Interviewer: A tyrosine sits among charged side chains on a helix of our target, the bacterial ferric uptake regulation protein.

The target reads: MLLMNKQNILILKDILRKENLRYTSQRQAIWDEIRNSQEHRDAEDIYLSIRNNGYNVSRATVYRTIDVLVKNRLVRKMDVGNGRSLYEPRLDDGHHDHMICTETGDIIEFFNENLENLQEKIANDYGYTVIRHVHQLFVKPLKK

The starting minibinder reads: MDPADMTPKQLVERYNNSELREYEEFKAFANQYADFDELTADEDGLEENPLFVSLFREFLILKQ

Predicted starting complex, target first:
Amino acid sequence: MLLMNKQNILILKDILRKENLRYTSQRQAIWDEIRNSQEHRDAEDIYLSIRNNGYNVSRATVYRTIDVLVKNRLVRKMDVGNGRSLYEPRLDDGHHDHMICTETGDIIEFFNENLENLQEKIANDYGYTVIRHVHQLFVKPLKK
Amino acid sequence: MDPADMTPKQLVERYNNSELREYEEFKAFANQYADFDELTADEDGLEENPLFVSLFREFLILKQ
């Protein structure tokens, strides 16, 4: 049986290396805090929780780490107005948004943070949260 | 304290303790002149990064 914590460590190490950041226990703790939380948390709450757990970390490091996690689709950012953002883990590692060009056969993966946030908002307005989603757009080339 | 009078150490401490709004505003400001990710990649060396120090100082001055 593979240890789930070991896989998450390797994923984070690869992402941080790609972004030219050192892997640190502080950054692992930030990812673990977001991944294991059942609540939508803002960045200050994440920072305070990490400090309360004994990690010596700056706010800027927390924000930078969250930025990397959002860029690499491990964390979703939700803007809730008045300059506040909430953060949550993305639910499914195998989930992709993509376009399929019916004329060429091209498969183009995409990510749009506003689309992701809109889906969650719609679900929340109906009293639900999104567990997973799949977007498939069937497209054709634009005319010149 | 007036940002013009702050040492590089004081500027880095302010940056490290910034609230999210100020962090994001500085990131947007800095990206007009440099790649923010490259500018801040060496988190331990910011005091010795003259571009970072000058950009953050200027950002704070303009924000006043």
């Amino acid at each position: 049986m593979l240890l789930m914590n070991k896989q998450n460590i390797l994923i984070l190490k690869d992402i941080l290396r790609k972004e030219n950041l050192r892997y640190t226990s502080q950054r692992q703790a930030i990812w673990d805090e977001i991944r294991n939380s059942q609540e939508h948390r803002d960045a200050e709450d994440i920072y305070l929780s990490i400090r309360n757990n004994g990690y010596n970390v700056s706010r800027a490091t927390v924000y930078r780490t969250i930025d990397v996690l959002v860029k690499n689709r491990l964390v979703r950012k939700m803007d809730v107005g008045n300059g506040r953002s909430l953060y949550e883990p993305r639910l499914d590692d195998g989930h992709h948004d993509h376009m399929i060009c019916t004329e060429t056969g091209d498969i183009i993966e995409f990510f749009n943070e506003n689309l992701e946030n809109l889906q969650e908002k719609i679900a929340n307005d109906y009293g639900y949260t999104v567990i997973r989603h799949v977007h498939q757009l069937f497209v054709k080339p634009l005319k010149k | 304290m007036d940002p013009a009078d702050m040492t590089p150490k004081q500027l880095v401490e302010r940056y490290n303790n910034s609230e999210l709004r100020e962090y994001e505003e500085f990131k947007a400001f800095a990206n007009q002149y440099a790649d923010f990710d490259e500018l801040t990649a060496d988190e331990d060396g910011l005091e010795e990064n003259p571009l970072f120090v000058s950009l953050f100082r200027e950002f704070l001055i303009l924000k006043q």

Designer: Every structure and binding effect here is computed, not measured. Each variant builds on the best design so far, the incumbent, and is compared with it.

Interviewer: Binder Lys27 forms a salt bridge with target Asp67, while Ala41 grazes target Leu21 and Arg64. Does p.Lys27Asn/p.Ala41Trp improve affinity?

Designer: No, predicted affinity drops sharply, and no reliable pose emerges. Lost charge or added bulk could be responsible.

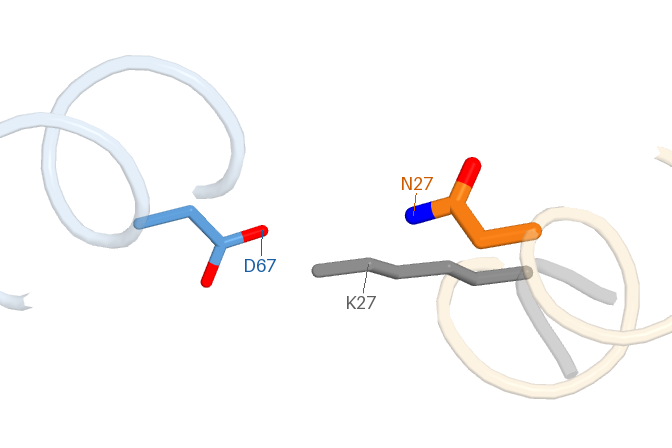
Binder p.Lys27Asn is shown with the old side chain gray, the new orange and target Asp67 blue. Only one of the repeated predictions is pictured each time, with dashes for its possible hydrogen bonds; the text follows the consensus of the predictions, so the two can differ.

Interviewer: Binder Tyr15 and Tyr23 rest against target Ala60; Tyr23 also meets target Tyr63 and hydrogen-bonds to Asp67. How would you classify p.Tyr15Phe/p.Tyr23Phe?

Designer: Strongly detrimental in the prediction, with the placement uncertain. Both rings remain, which suggests that at least one hydroxyl matters.

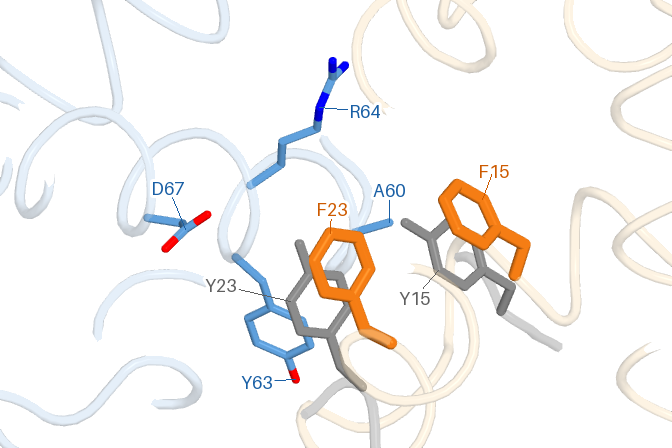
Binder p.Tyr15Phe/p.Tyr23Phe appears with target Ala60, Tyr63, Arg64 and Asp67.

Interviewer: How does p.Tyr23Phe/p.Phe36Trp/p.Asp37Ile look? Besides Tyr23, it changes binder Phe36, which brushes target Arg64, and Asp37, whose backbone bonds to that arginine and whose charge lies near target Glu19.

Designer: Poor; modelled binding deteriorates greatly, without a dependable complex. Losing Tyr23's hydroxyl is again a suspect, though it isn't isolated.

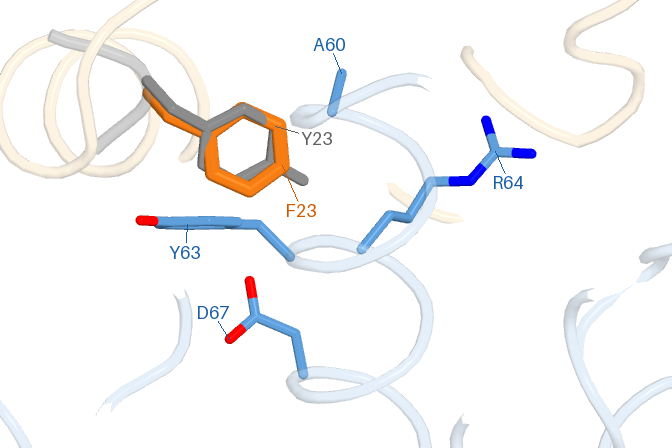
Binder p.Tyr23Phe appears with target Ala60, Tyr63, Arg64 and Asp67.

Interviewer: Binder Asn16 touches target Ser58 and bonds backbone to backbone with Arg59 and Ala60. Is binding diminished in p.Asn16Ser/p.Tyr23Glu?

Designer: Yes, predicted binding is greatly diminished, and the contacts are unresolved. Glutamate removes a ring and might repel target Asp67.

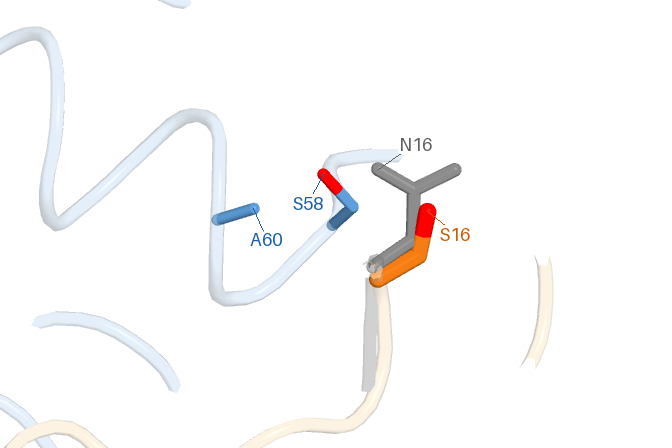
Binder p.Asn16Ser is overlaid on the earlier pose beside target Ser58 and Ala60.

Interviewer: Binder Asn17 and Phe36 skim target Arg59 and Arg64 respectively, and Glu43 pairs with target Arg27. Does p.Asn17Ser/p.Phe36Ile/p.Glu43Ile raise affinity?

Designer: No, computed affinity falls steeply, leaving no trustworthy pose. Isoleucine cannot form that salt bridge, which may contribute.

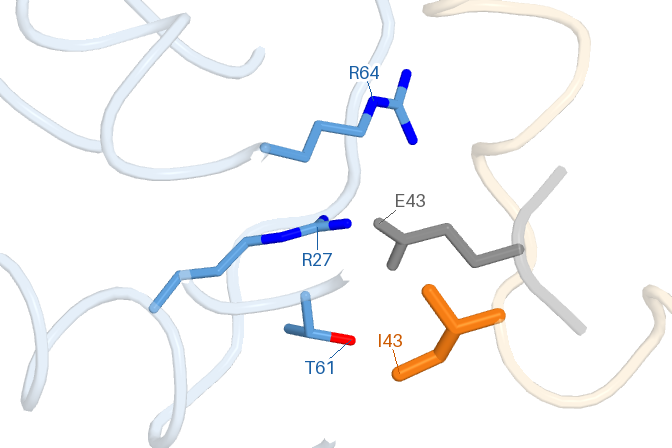
Binder p.Glu43Ile appears with target Arg27, Thr61 and Arg64.

Interviewer: Binder Ser18 and Leu20 bond through their backbones to target Tyr63, which the leucine also leans on; Gln10 has no lasting contact. Is p.Gln10Glu/p.Ser18Met/p.Leu20Arg enhancing, neutral or detrimental?

Designer: Enhancing, as modelled, so it becomes the incumbent. Both backbone bonds persist. Arg20 adds contact with target Ala43, hydrogen bonds to Tyr87 and Tyr63's backbone, and a salt bridge to Asp67, though it approaches positive Lys77. Binder Tyr23 loses its Asp67 bond. Arginine's polar reach may help, but the replacements came together.

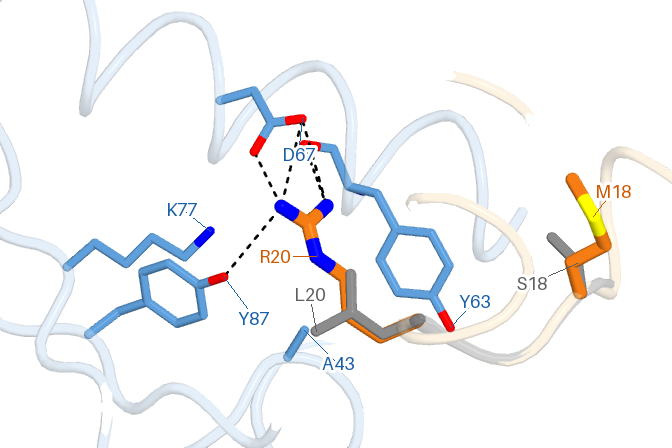
Binder p.Ser18Met/p.Leu20Arg appears with target Ala43, Tyr63, Asp67, Lys77 and Tyr87.

Interviewer: Binder Tyr15 meets target Ala60, Glu19 grazes target Tyr63, and Asp44 pairs with target Arg22. How does p.Tyr15His/p.Glu19Leu/p.Asp44Asn look?

Designer: Poor; predicted binding deteriorates and the arrangement is uncertain. The smaller ring or a neutralized acid might explain it.

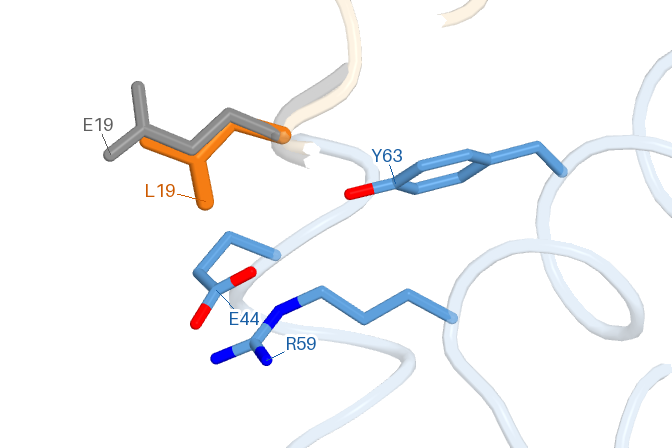
Binder p.Glu19Leu appears with target Glu44, Arg59 and Tyr63.

Interviewer: Is binding diminished by p.Phe36Glu/p.Asp44Tyr, at the binder positions beside target Arg64 and Arg22?

Designer: Yes, severely in the prediction, with no convincing pose. Tyrosine lacks the charge to pair with Arg22, and Phe36 may support the binder's own fold.

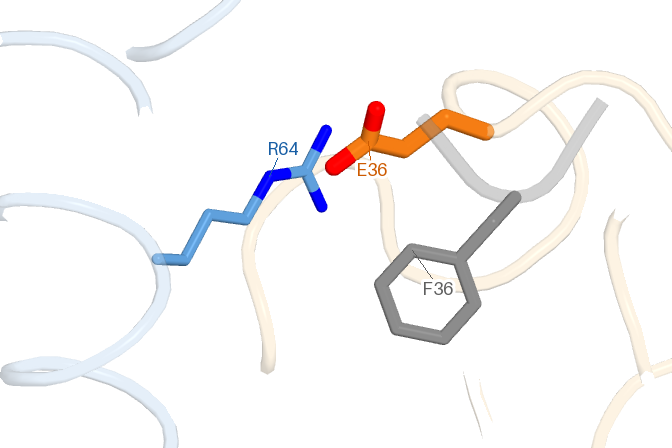
Binder p.Phe36Glu appears with target Arg64.

Interviewer: Binder Asn16 now hydrogen-bonds to target Ser58, while Leu51 and Leu62 make no consistent contact. Does p.Asn16Gln/p.Leu51Gln/p.Leu62Gln improve affinity?

Designer: Yes, predicted affinity improves, and all three carry forward. Gln16 keeps the packing and backbone bonds but loses the Ser58 hydrogen bond, and binder Glu24 loses a salt bridge to target Lys77. These contacts don't explain the gain.

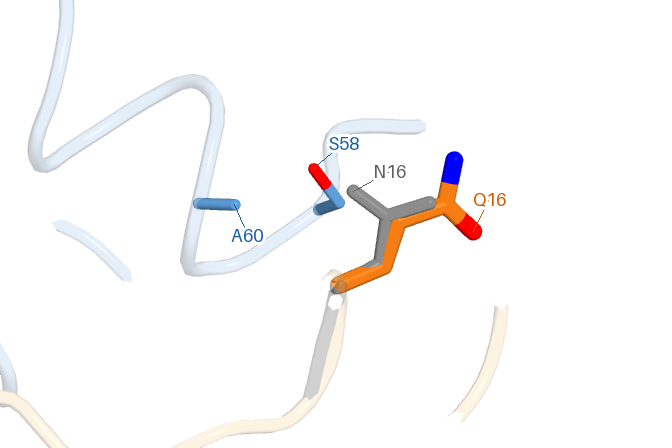
Binder p.Asn16Gln appears with target Ser58 and Ala60.

Interviewer: Binder Tyr15 and Gln16 lie against target Ala60 and Ser58, while Asp44 now only brushes target Arg22. How would you classify p.Tyr15Gly/p.Gln16Gly/p.Asp44Glu?

Designer: Highly detrimental to computed binding, with no settled placement. Glycines remove packing surface and probably loosen the helix that presents those backbone bonds.

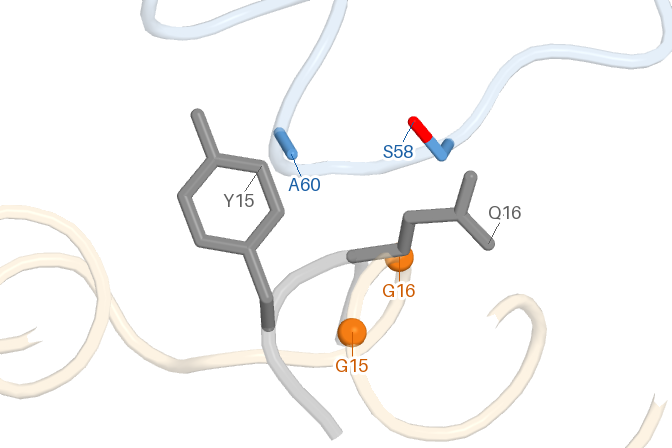
Binder p.Tyr15Gly/p.Gln16Gly appears with target Ser58 and Ala60.

Interviewer: Binder Met18's backbone bonds to target Tyr63, and Glu43 pairs with target Arg27. How does p.Met18Ala/p.Glu43Asp look?

Designer: Very poor for predicted binding, and the pose is unreliable. Both side chains shorten, so lost reach is a plausible cause.

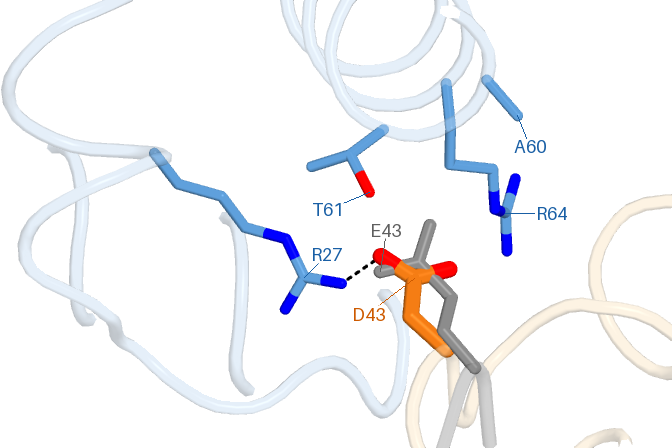
Binder p.Glu43Asp appears with target Arg27, Ala60, Thr61 and Arg64.

Interviewer: Binder Arg20 currently engages target Tyr63 and Asp67, while Leu11 has no stable contact. Is binding diminished in p.Leu11Tyr/p.Arg20Glu?

Designer: No, modelled binding is enhanced, making this the incumbent. Glu20 keeps its backbone bond to target Tyr63, nestles against Tyr63 and Tyr87, and hydrogen-bonds to the latter. Binder Tyr23 regains target Asp67 but leaves Ala60, and binder Glu24 regains target Lys77. An acid may suit this spot near Lys77, although Tyr11, without steady contact, could help indirectly.

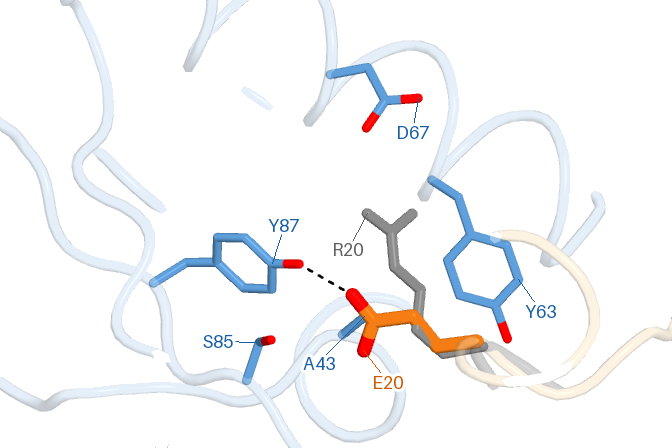
Binder p.Arg20Glu appears with target Ala43, Tyr63, Asp67, Ser85 and Tyr87.

Interviewer: Does p.Glu20Arg/p.Glu47Gln improve affinity? It replaces that acid beside the target's tyrosines, plus binder Glu47, which lacks a regular target partner.

Designer: No, predicted affinity drops. Arg20 pairs with target Asp67 but misses Tyr87 and nears Lys77, while binder Tyr23 loses its Asp67 bond. That supports a preference for Glu20, without excluding an effect of Gln47.

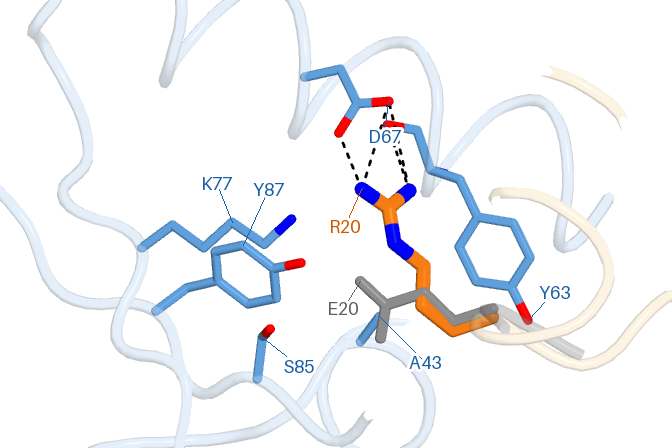
Binder p.Glu20Arg appears with target Tyr63, Asp67, Lys77 and Tyr87.

Interviewer: Binder Met1 has no persistent contact, and binder Glu19 only skims target Tyr63. How would you classify p.Met1Gln/p.Glu19Ser?

Designer: Enhancing, by prediction, and both replacements are kept. The contacts are essentially unchanged and offer no explanation.

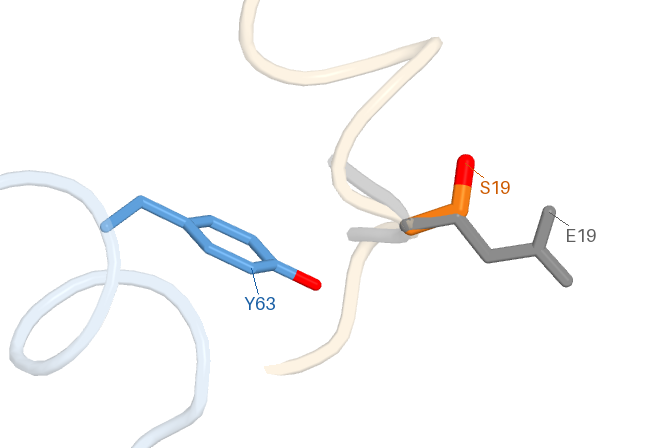
Binder p.Glu19Ser appears with target Tyr63.

Interviewer: Binder Gln16 meets target Ser58 through Ala60, Met18 bonds to target Tyr63, and Glu43 contacts target Arg27 and Thr61. How does p.Gln16Tyr/p.Met18Leu/p.Glu43Gln look?

Designer: Poor; computed binding deteriorates sharply, with no credible complex. Crowding by Tyr16 or the lost charge opposite Arg27 could contribute.

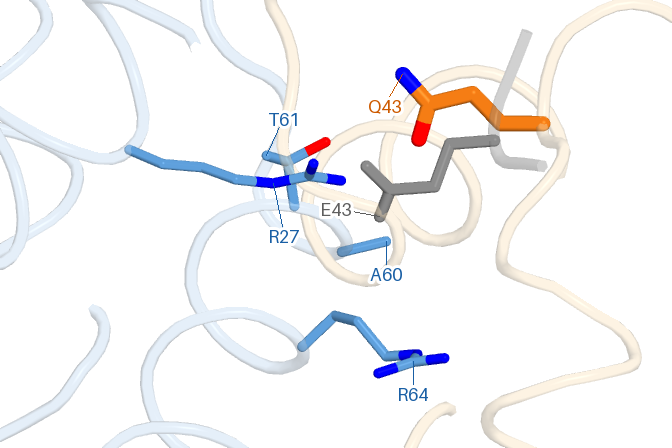
Binder p.Glu43Gln is overlaid on the earlier pose beside target Arg27, Ala60, Thr61 and Arg64.

Interviewer: Binder Glu24 pairs with target Lys77, Phe36 grazes target Arg64, and Asp44 pairs with target Arg22. Is binding diminished in p.Glu24Asp/p.Phe36Tyr/p.Asp44Glu?

Designer: Yes, greatly, as modelled. Tyr36 and Glu44 keep their predecessors' contacts, but Asp24 loses Lys77 while remaining near negative target Asp67. Binder Glu43 also leaves target Thr61. The shorter acid may retain repulsion without attraction, and new hydrogen bonds to target Arg59 and Arg64 apparently don't compensate.

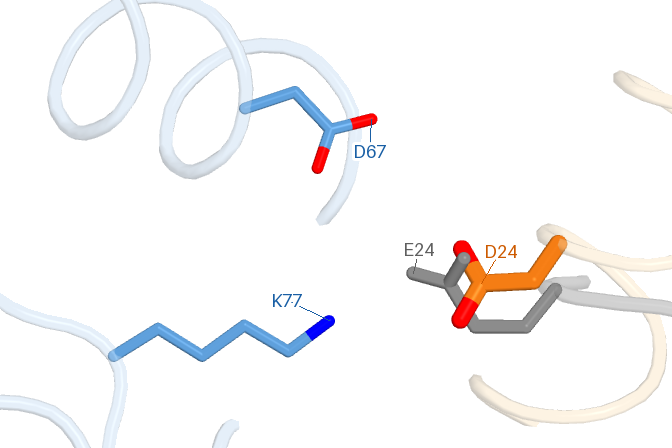
Binder p.Glu24Asp appears with target Asp67 and Lys77.

Interviewer: Binder Thr40 hydrogen-bonds to target Arg64, with Glu20 still beside the target's tyrosines and Glu43 beside its Arg27 and Thr61. Does p.Glu20Arg/p.Thr40Val/p.Glu43Asp improve affinity?

Designer: No, predicted affinity drops steeply. Val40 rests against Arg64, bonding through its backbone only, and Asp43 bridges Arg27 and Arg64 but leaves Thr61. Arg20 again misses target Tyr87, and binder Tyr23 loses its Asp67 bond. Such losses seem to outweigh the added salt bridges.

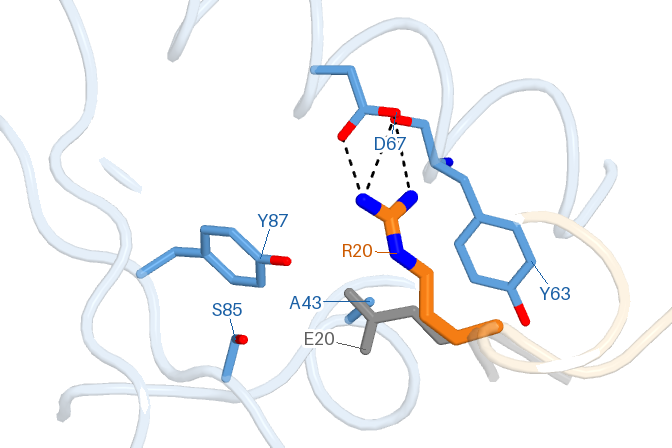
Binder p.Glu20Arg appears with target Ala43, Tyr63, Asp67, Ser85 and Tyr87.

Interviewer: Which design comes out best?

Designer: The one carrying p.Met1Gln/p.Gln10Glu/p.Leu11Tyr/p.Asn16Gln/p.Ser18Met/p.Glu19Ser/p.Leu20Glu/p.Leu51Gln/p.Leu62Gln. It has a confidently modelled interface and is predicted to bind far better than the start.

Its sequence is: QDPADMTPKEYVERYQNMSEREYEEFKAFANQYADFDELTADEDGLEENPQFVSLFREFLIQKQ

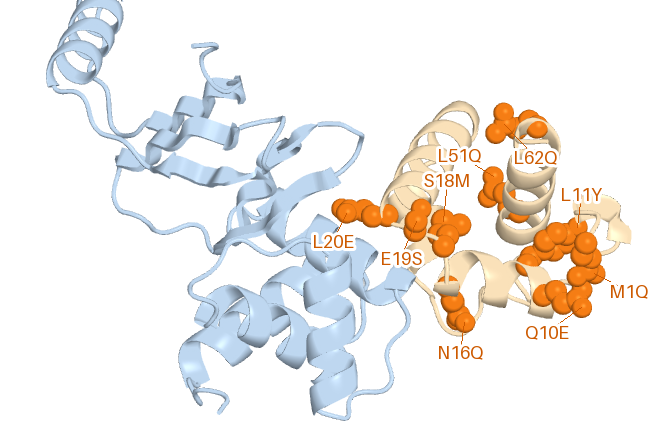
The final complex shows the target pale blue, the binder pale orange and side chains differing from the start as orange spheres.

Interviewer: So what does this target want from a binder?

Designer: The predictions favor surrounding target Tyr63 with backbone bonds from binder positions 18 and 20 and the ring of Tyr23. Glutamate at 20 reaches target Tyr87, while Tyr23's hydroxyl and Lys27 engage target Asp67. Binder Tyr15 and Gln16 cover target Ser58 through Ala60.

Around that centre, they favor binder acids Glu24, Asp37, Glu43 and Asp44 facing target Lys77, Lys71, Arg27 and Arg22 respectively, with Thr40 bonding to target Arg64. They disfavor shortening Glu24 or Glu43, neutralizing Glu43 or Asp44, removing the hydroxyls of Tyr15 and Tyr23, or putting glycines at 15 and 16. Every variant combines replacements, so each of these preferences remains an inference.